An isoleucine on a surface loop is the most distinctive residue of this site on a bacterial acetyltransferase. Its hydrophobic side chain lies just beyond a helix that carries a valine and a tyrosine among several acidic residues. The binder is a 70-residue minibinder with three helices.

Target sequence: MTANVERASRPDAAGAEHRESARFEIRRLARADIPELIDLCREHAVYEGAIYEETGQADRLADALFGAAPSLHGWFVLQSGAACGFMTATIDFATWTARSFVHMDCLYLRPEARGKGAGRALIASLRDFARQRDCDLIQWQTPPSNELGIRFYDGIGAVNKPKLRYFLNV

Starting binder sequence: GGPVPRRTVEFMAGMPTRALRDFADRLIPQLAEASKSDSDEARRRQAQIREYLKAVDGILADHAAQGAND

All structures and binding outcomes here come from computation, and none has been measured.

In the starting model, binder helix 1 lies against the target helix. The binder's Arg7 forms a salt bridge with target Asp39, while its Phe11, Met12 and nearby Met15 gather around target Val46. Binder helix 2 covers target Gly49, and helices 2 and 3 both meet the loop isoleucine, Ile51. Each step edits the parent, meaning the best binder so far, and is judged against it.

## Step 1: Positions 7 and 12

Changing arginine 7 to methionine and methionine 12 to glutamate is predicted to weaken binding greatly. The variant has no reliable placement on the target, so we must reason from the parent. Met7 cannot keep the salt bridge to target Asp39, and Glu12 would bring a charge against hydrophobic target Val46. Either of these helix 1 edits could be responsible, and neither is kept.

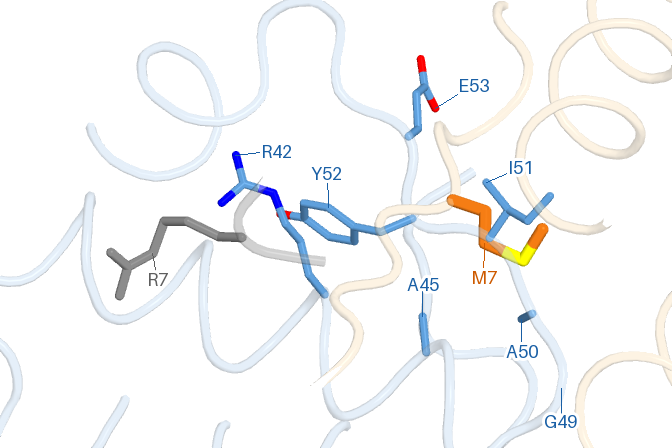
Arginine 7 to methionine, overlaid on the parent's pose near target Arg42, Ala45 and Ile51, with the old side chain gray, the new one orange and target residues blue. Dashes in these pictures mark polar contacts in a single prediction; the description keeps to bonds found in a majority of the models.

## Step 2: Position 23

The edit of phenylalanine 23 to tyrosine is predicted to strengthen binding. Either ring, projecting from helix 2, rests against target Val46 and Gly49, but tyrosine adds a hydrogen bond to the backbone of target Ala50. The likely benefit is that its hydroxyl finds a polar partner in the loop at no cost to packing. This variant becomes the parent.

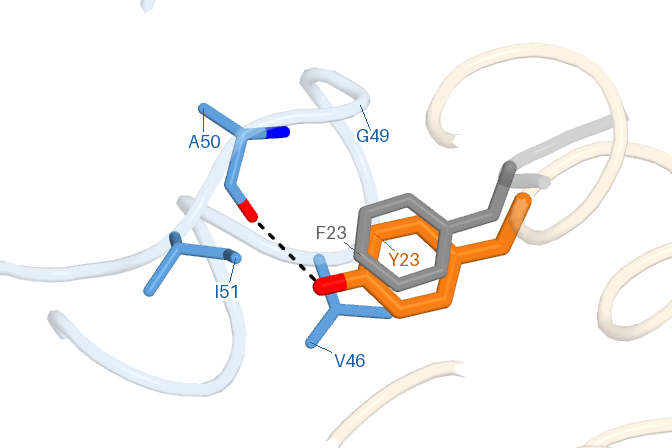
Phenylalanine 23 to tyrosine, with target Val46, Gly49, Ala50 and Ile51.

## Step 3: Position 8

Changing threonine 8 to tyrosine is predicted to be damaging. On helix 1, threonine only grazes target Arg42 and Val46, whereas tyrosine presses against both and hydrogen-bonds to the Arg42 backbone. However, binder Pro5 loses its contact with that arginine, and binder Arg7 comes close to its positive charge. These side effects may outweigh the local gain, and Thr8 stays.

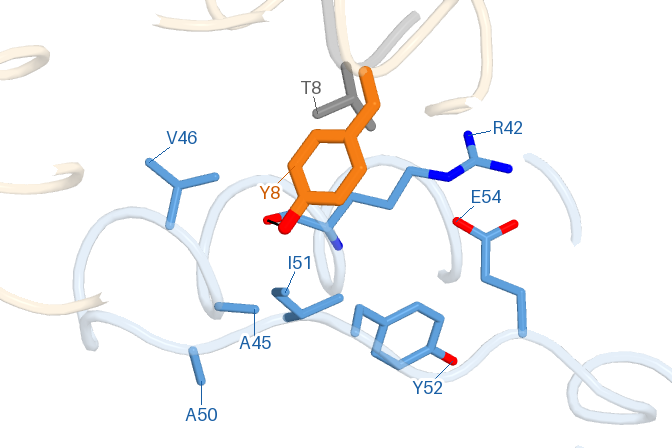
Threonine 8 to tyrosine, with target Arg42, Ala45 and Val46.

## Step 4: Positions 1 and 26

Together, glycine 1 to serine and arginine 26 to lysine are predicted to be tolerated, leaving binding about the same. Position 1 makes no lasting target contact in either form. On helix 2, Lys26 still touches target Gly49 but gives up arginine's contact with target Glu48 and its hydrogen bond to the backbone of target Tyr47. Those interactions therefore seem dispensable. The parent is unchanged.

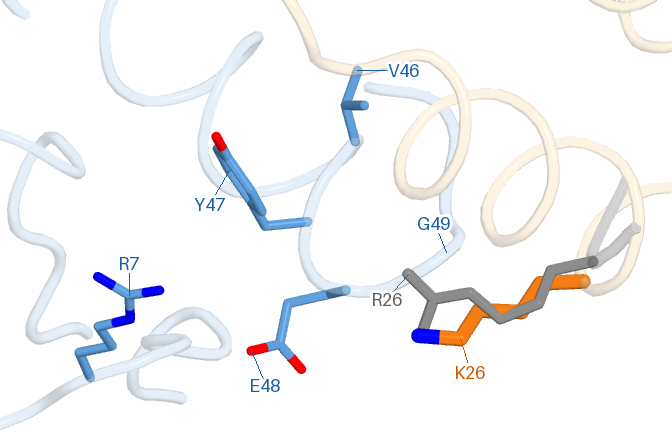
Arginine 26 to lysine, with target Tyr47, Glu48 and Gly49.

## Step 5: Positions 28 and 68

The pairing of isoleucine 28 to lysine with alanine 68 to arginine is predicted to be advantageous. Neither position 28 in helix 2 nor position 68 in the tail steadily touches the target, before or after, so the contacts do not explain the gain. Added positive charge might suit this acidic site. Both edits are carried forward.

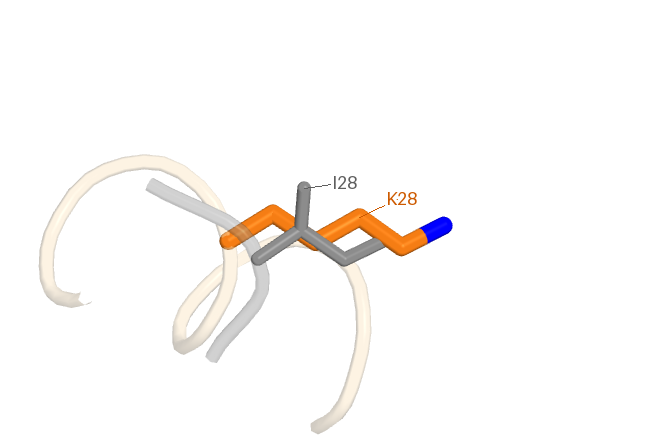
Isoleucine 28 to lysine, with no target residue near enough to draw.

## Step 6: Positions 48 and 52

Changing glutamine 48 to tryptophan and tyrosine 52 to methionine is predicted to weaken binding sharply. Both helix 3 positions still touch target Ile51, and Trp48 also reaches target Glu53, so no lost contact accounts for the result. Tryptophan may be too bulky, or flexible methionine may cover the isoleucine less well than a ring does. The edits are dropped.

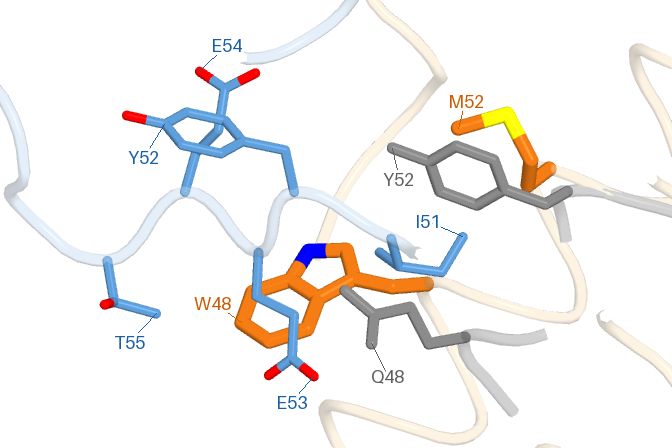
Glutamine 48 to tryptophan and tyrosine 52 to methionine, with target Ile51 and Glu53.

## Step 7: Position 11

On its own, phenylalanine 11 to asparagine is predicted to be very damaging. The parent's ring extends from helix 1 to lie against target Glu43, Val46 and Tyr47, while asparagine merely brushes target Arg42 and Glu43. A short polar side chain apparently cannot cover the nonpolar surface here. The parent keeps Phe11.

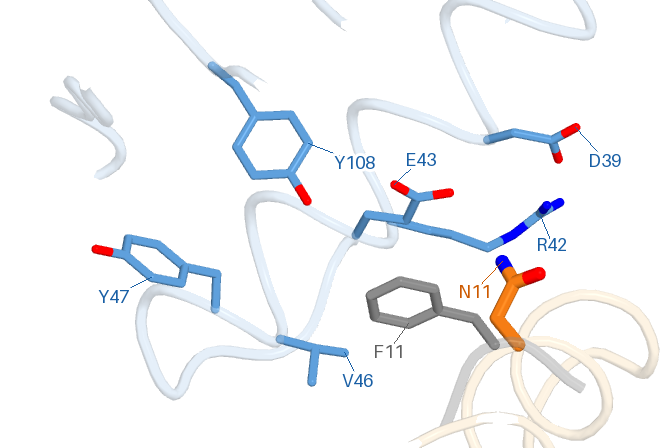
Phenylalanine 11 to asparagine, with target Arg42, Glu43, Val46 and Tyr47.

## Step 8: Positions 23 and 52

With tyrosine 23 to alanine and tyrosine 52 to glutamine, binding is predicted to weaken greatly. No convincing bound arrangement emerges. Alanine lacks the ring that met target Val46 and Gly49 and the hydroxyl that reached target Ala50, while glutamine offers target Ile51 a polar amide in place of a ring. The two effects cannot be separated, and both tyrosines stay.

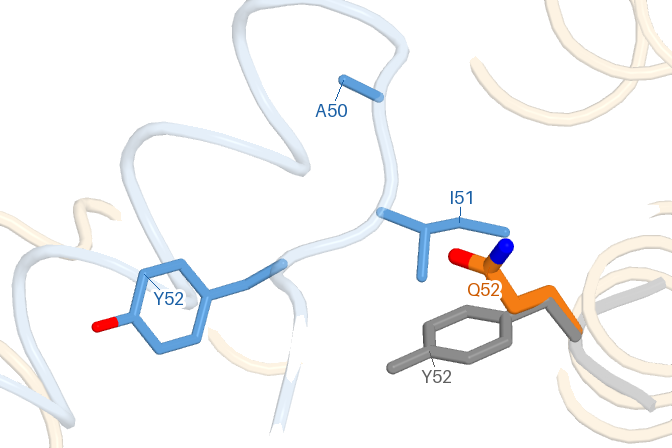
Tyrosine 52 to glutamine, overlaid on the parent's pose, with target Ala50 and Ile51.

## Step 9: Positions 15 and 52

Combining methionine 15 to threonine with tyrosine 52 to isoleucine is predicted to be severely damaging. In the loop after helix 1, Thr15 loses methionine's contact with target Val46 and only skims target Tyr47. Binder Ile52 still meets target Ile51, but binder Leu27 no longer does. Shorter, branched side chains may unsettle the fit at both hydrophobic spots. Neither edit is retained.

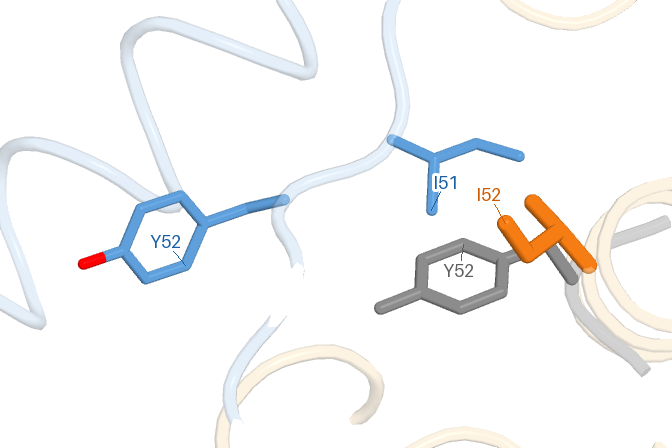
Tyrosine 52 to isoleucine, with the target's Ile51 and Tyr52.

## Step 10: Positions 15 and 26

Changing methionine 15 to phenylalanine and arginine 26 to glutamine is predicted to weaken binding substantially. Phe15 keeps the contact with target Val46 and adds target Tyr47. Gln26 stays against target Gly49 but loses the packing and backbone hydrogen bond at target Glu48. Lysine shed similar contacts harmlessly in step 4, so the lost positive charge or the rigid ring at position 15 is a likelier cause. The parent stands.

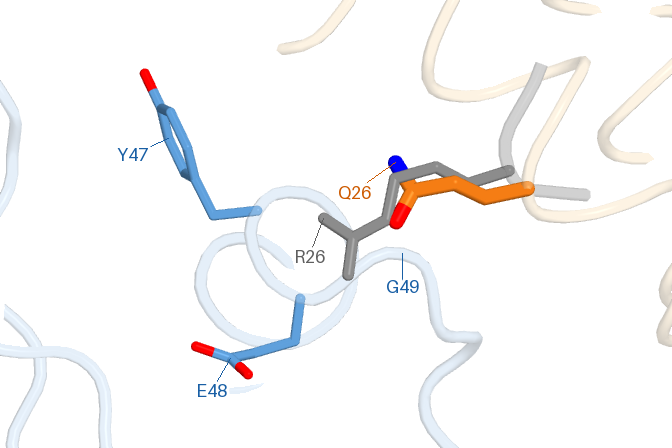
Arginine 26 to glutamine, with target Tyr47, Glu48 and Gly49.

## Step 11: Positions 23 and 27

The edits tyrosine 23 to valine and leucine 27 to lysine are predicted to be highly damaging, and the variant cannot be placed with confidence. Judging from the parent's helix 2, valine would lose the ring's reach and the hydrogen bond to target Ala50. Lysine would put a charge where leucine meets target Ile51. Both edits are discarded.

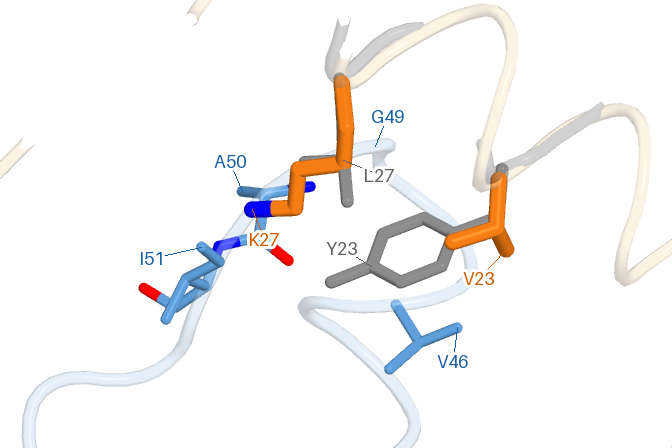
Tyrosine 23 to valine and leucine 27 to lysine, overlaid on the parent's pose, with target Val46, Gly49, Ala50 and Ile51.

## Step 12: Position 11

Changing phenylalanine 11 to alanine is predicted to weaken binding greatly. Alanine loses target Val46 and Tyr47 and scarcely reaches target Glu43, while binder Arg7 now sits near the like charge of target Arg110. Since both nonpolar alanine and polar asparagine fare badly, the missing ring is probably the shared problem. The edit is not kept.

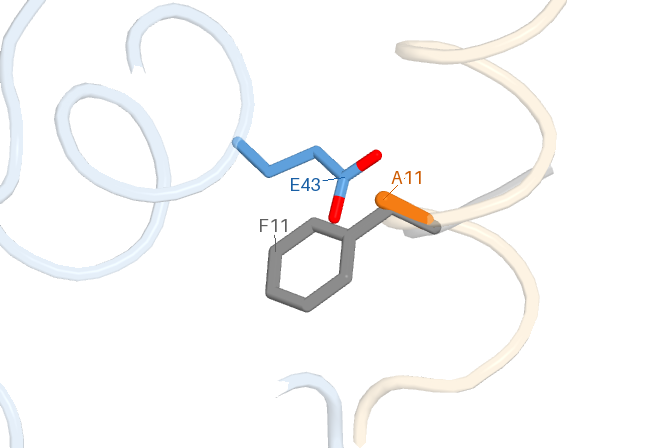
Phenylalanine 11 to alanine, with the parent overlaid on the new pose beside target Glu43.

## Step 13: Positions 27 and 30

Taken together, leucine 27 to lysine and glutamine 30 to arginine are predicted to be very damaging. The modelled complex is too uncertain to read. In the parent, Leu27 touches target Ile51 and Gln30 hydrogen-bonds to the backbone of target Gly49, and long charged side chains may suit neither role. Whatever helped in step 5, positive charge does not seem to help everywhere. The parent remains.

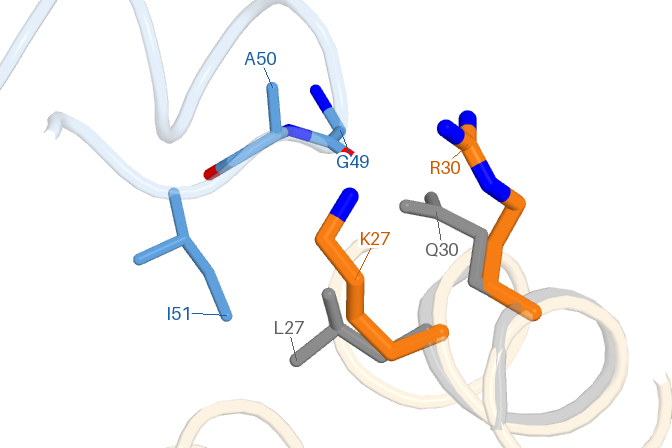
Leucine 27 to lysine and glutamine 30 to arginine, overlaid on the parent's pose, with target Gly49, Ala50 and Ile51.

## Step 14: Positions 11 and 50

With phenylalanine 11 to tyrosine and arginine 50 to leucine, binding is predicted to strengthen. Tyr11 keeps a ring against target Glu43 and Val46 and trades target Tyr47 for target Pro111. Binder Arg7 also gains a salt bridge to target Glu36. Position 50, on helix 3, has no stable target contact either way, but it could act through the binder's fold, so neither edit earns sole credit. Both enter the parent.

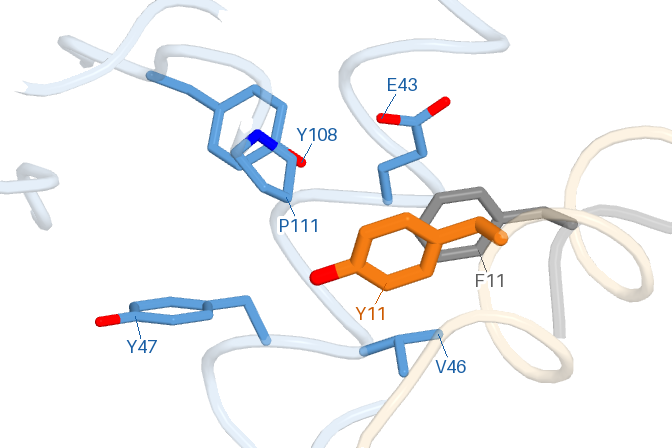
Phenylalanine 11 to tyrosine, with target Glu43, Val46, Tyr47 and Pro111.

## Step 15: Positions 7 and 11

Changing arginine 7 to glutamine and tyrosine 11 to arginine is predicted to be severely damaging. Gln7 hydrogen-bonds to target Glu43 but forfeits the salt bridges to target Glu36 and Asp39. Arg11 pairs with target Glu43 and Glu112, yet it leaves target Val46 and Pro111 and approaches positively charged target Arg110. The new salt bridges apparently cannot repay these losses, and both edits are dropped.

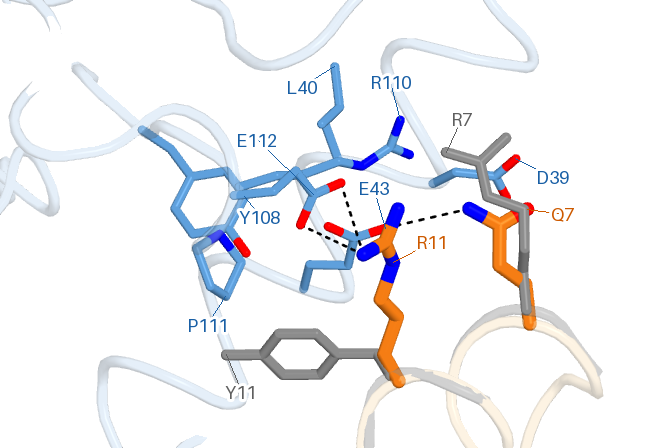
Arginine 7 to glutamine and tyrosine 11 to arginine, with target Asp39, Glu43, Arg110 and Glu112.

## Step 16: Position 23

The single edit of tyrosine 23 to isoleucine is predicted to weaken binding sharply, leaving no dependable model of the complex. Isoleucine cannot make the side-chain hydrogen bond to target Ala50, but neither could the starting phenylalanine, which still packed against the target. This suggests that a flat ring matters over target Val46 and Gly49, where glycine leaves the backbone accessible. Tyr23 is retained.

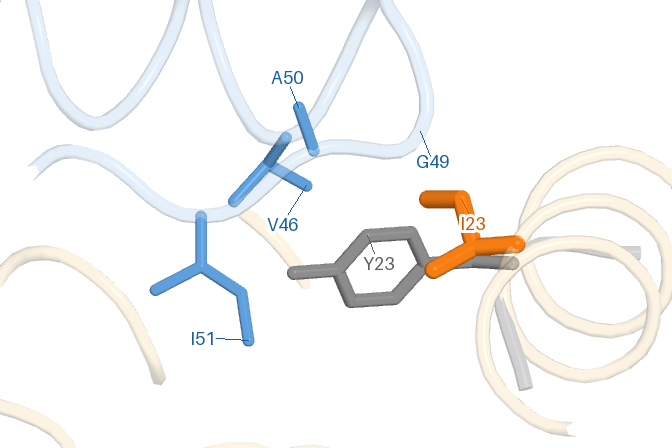
Tyrosine 23 to isoleucine, with target Val46, Gly49, Ala50 and Ile51.

## Step 17: Positions 11 and 52

Pairing tyrosine 11 to glutamate with tyrosine 52 to asparagine is predicted to be highly damaging, and the binder finds no trustworthy position. In the parent's geometry, Glu11 would face the like charge of target Glu43, and Asn52 would offer target Ile51 little nonpolar surface. Either could explain the loss, and neither is carried forward.

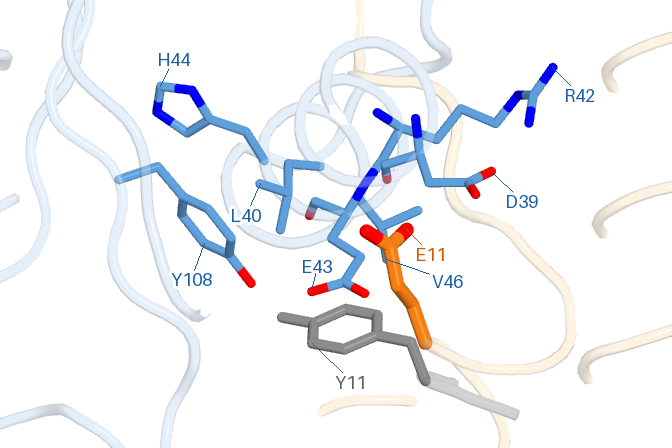
Tyrosine 11 to glutamate, overlaid on the parent's pose, with target Asp39, Glu43 and Val46.

## What the target wants

The best design overall comes from step 14 and carries Tyr11, Tyr23, Lys28, Leu50 and Arg68. It is predicted to bind far better than the start, and its interface is modelled with confidence.

Final binder sequence: GGPVPRRTVEYMAGMPTRALRDYADRLKPQLAEASKSDSDEARRRQAQILEYLKAVDGILADHAAQGRND

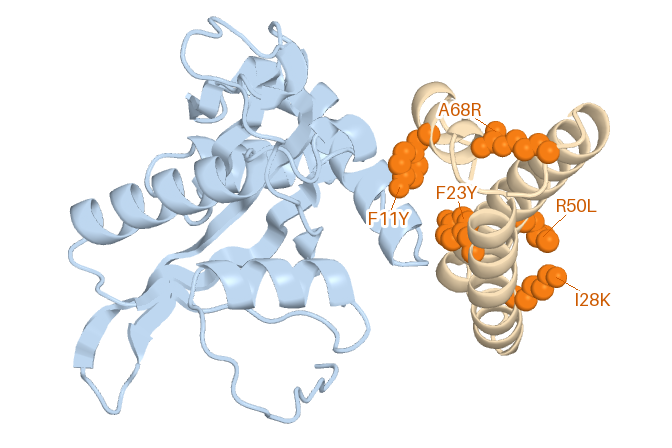
The final complex, with the target pale blue, the binder pale orange and side chains that differ from the start as orange spheres.

The predictions most clearly favor aromatic rings at binder positions 11 and 23, both against target Val46. Phenylalanine or tyrosine serves at 11, where small side chains are very costly. At 23, tyrosine does best, probably because it combines flat packing with a backbone hydrogen bond.

Evidence for the other interface positions comes from paired edits and is less certain. Around target Ile51, the predictions favor keeping the binder's hydrophobic Leu27 and aromatic Tyr52, alongside Gln48 and the untested Ile49. They also favor flexible, nonpolar methionines at 12 and 15, Arg7 facing target Glu36 and Asp39, Gln30 bonding to the loop backbone, and arginine or lysine at 26.

The changes to avoid, according to the predictions, are removing interface rings, placing charges against target Val46 or Ile51, and putting a bulky tyrosine at position 8. An added contact is worth little if it costs the packing and charge pairing already in place.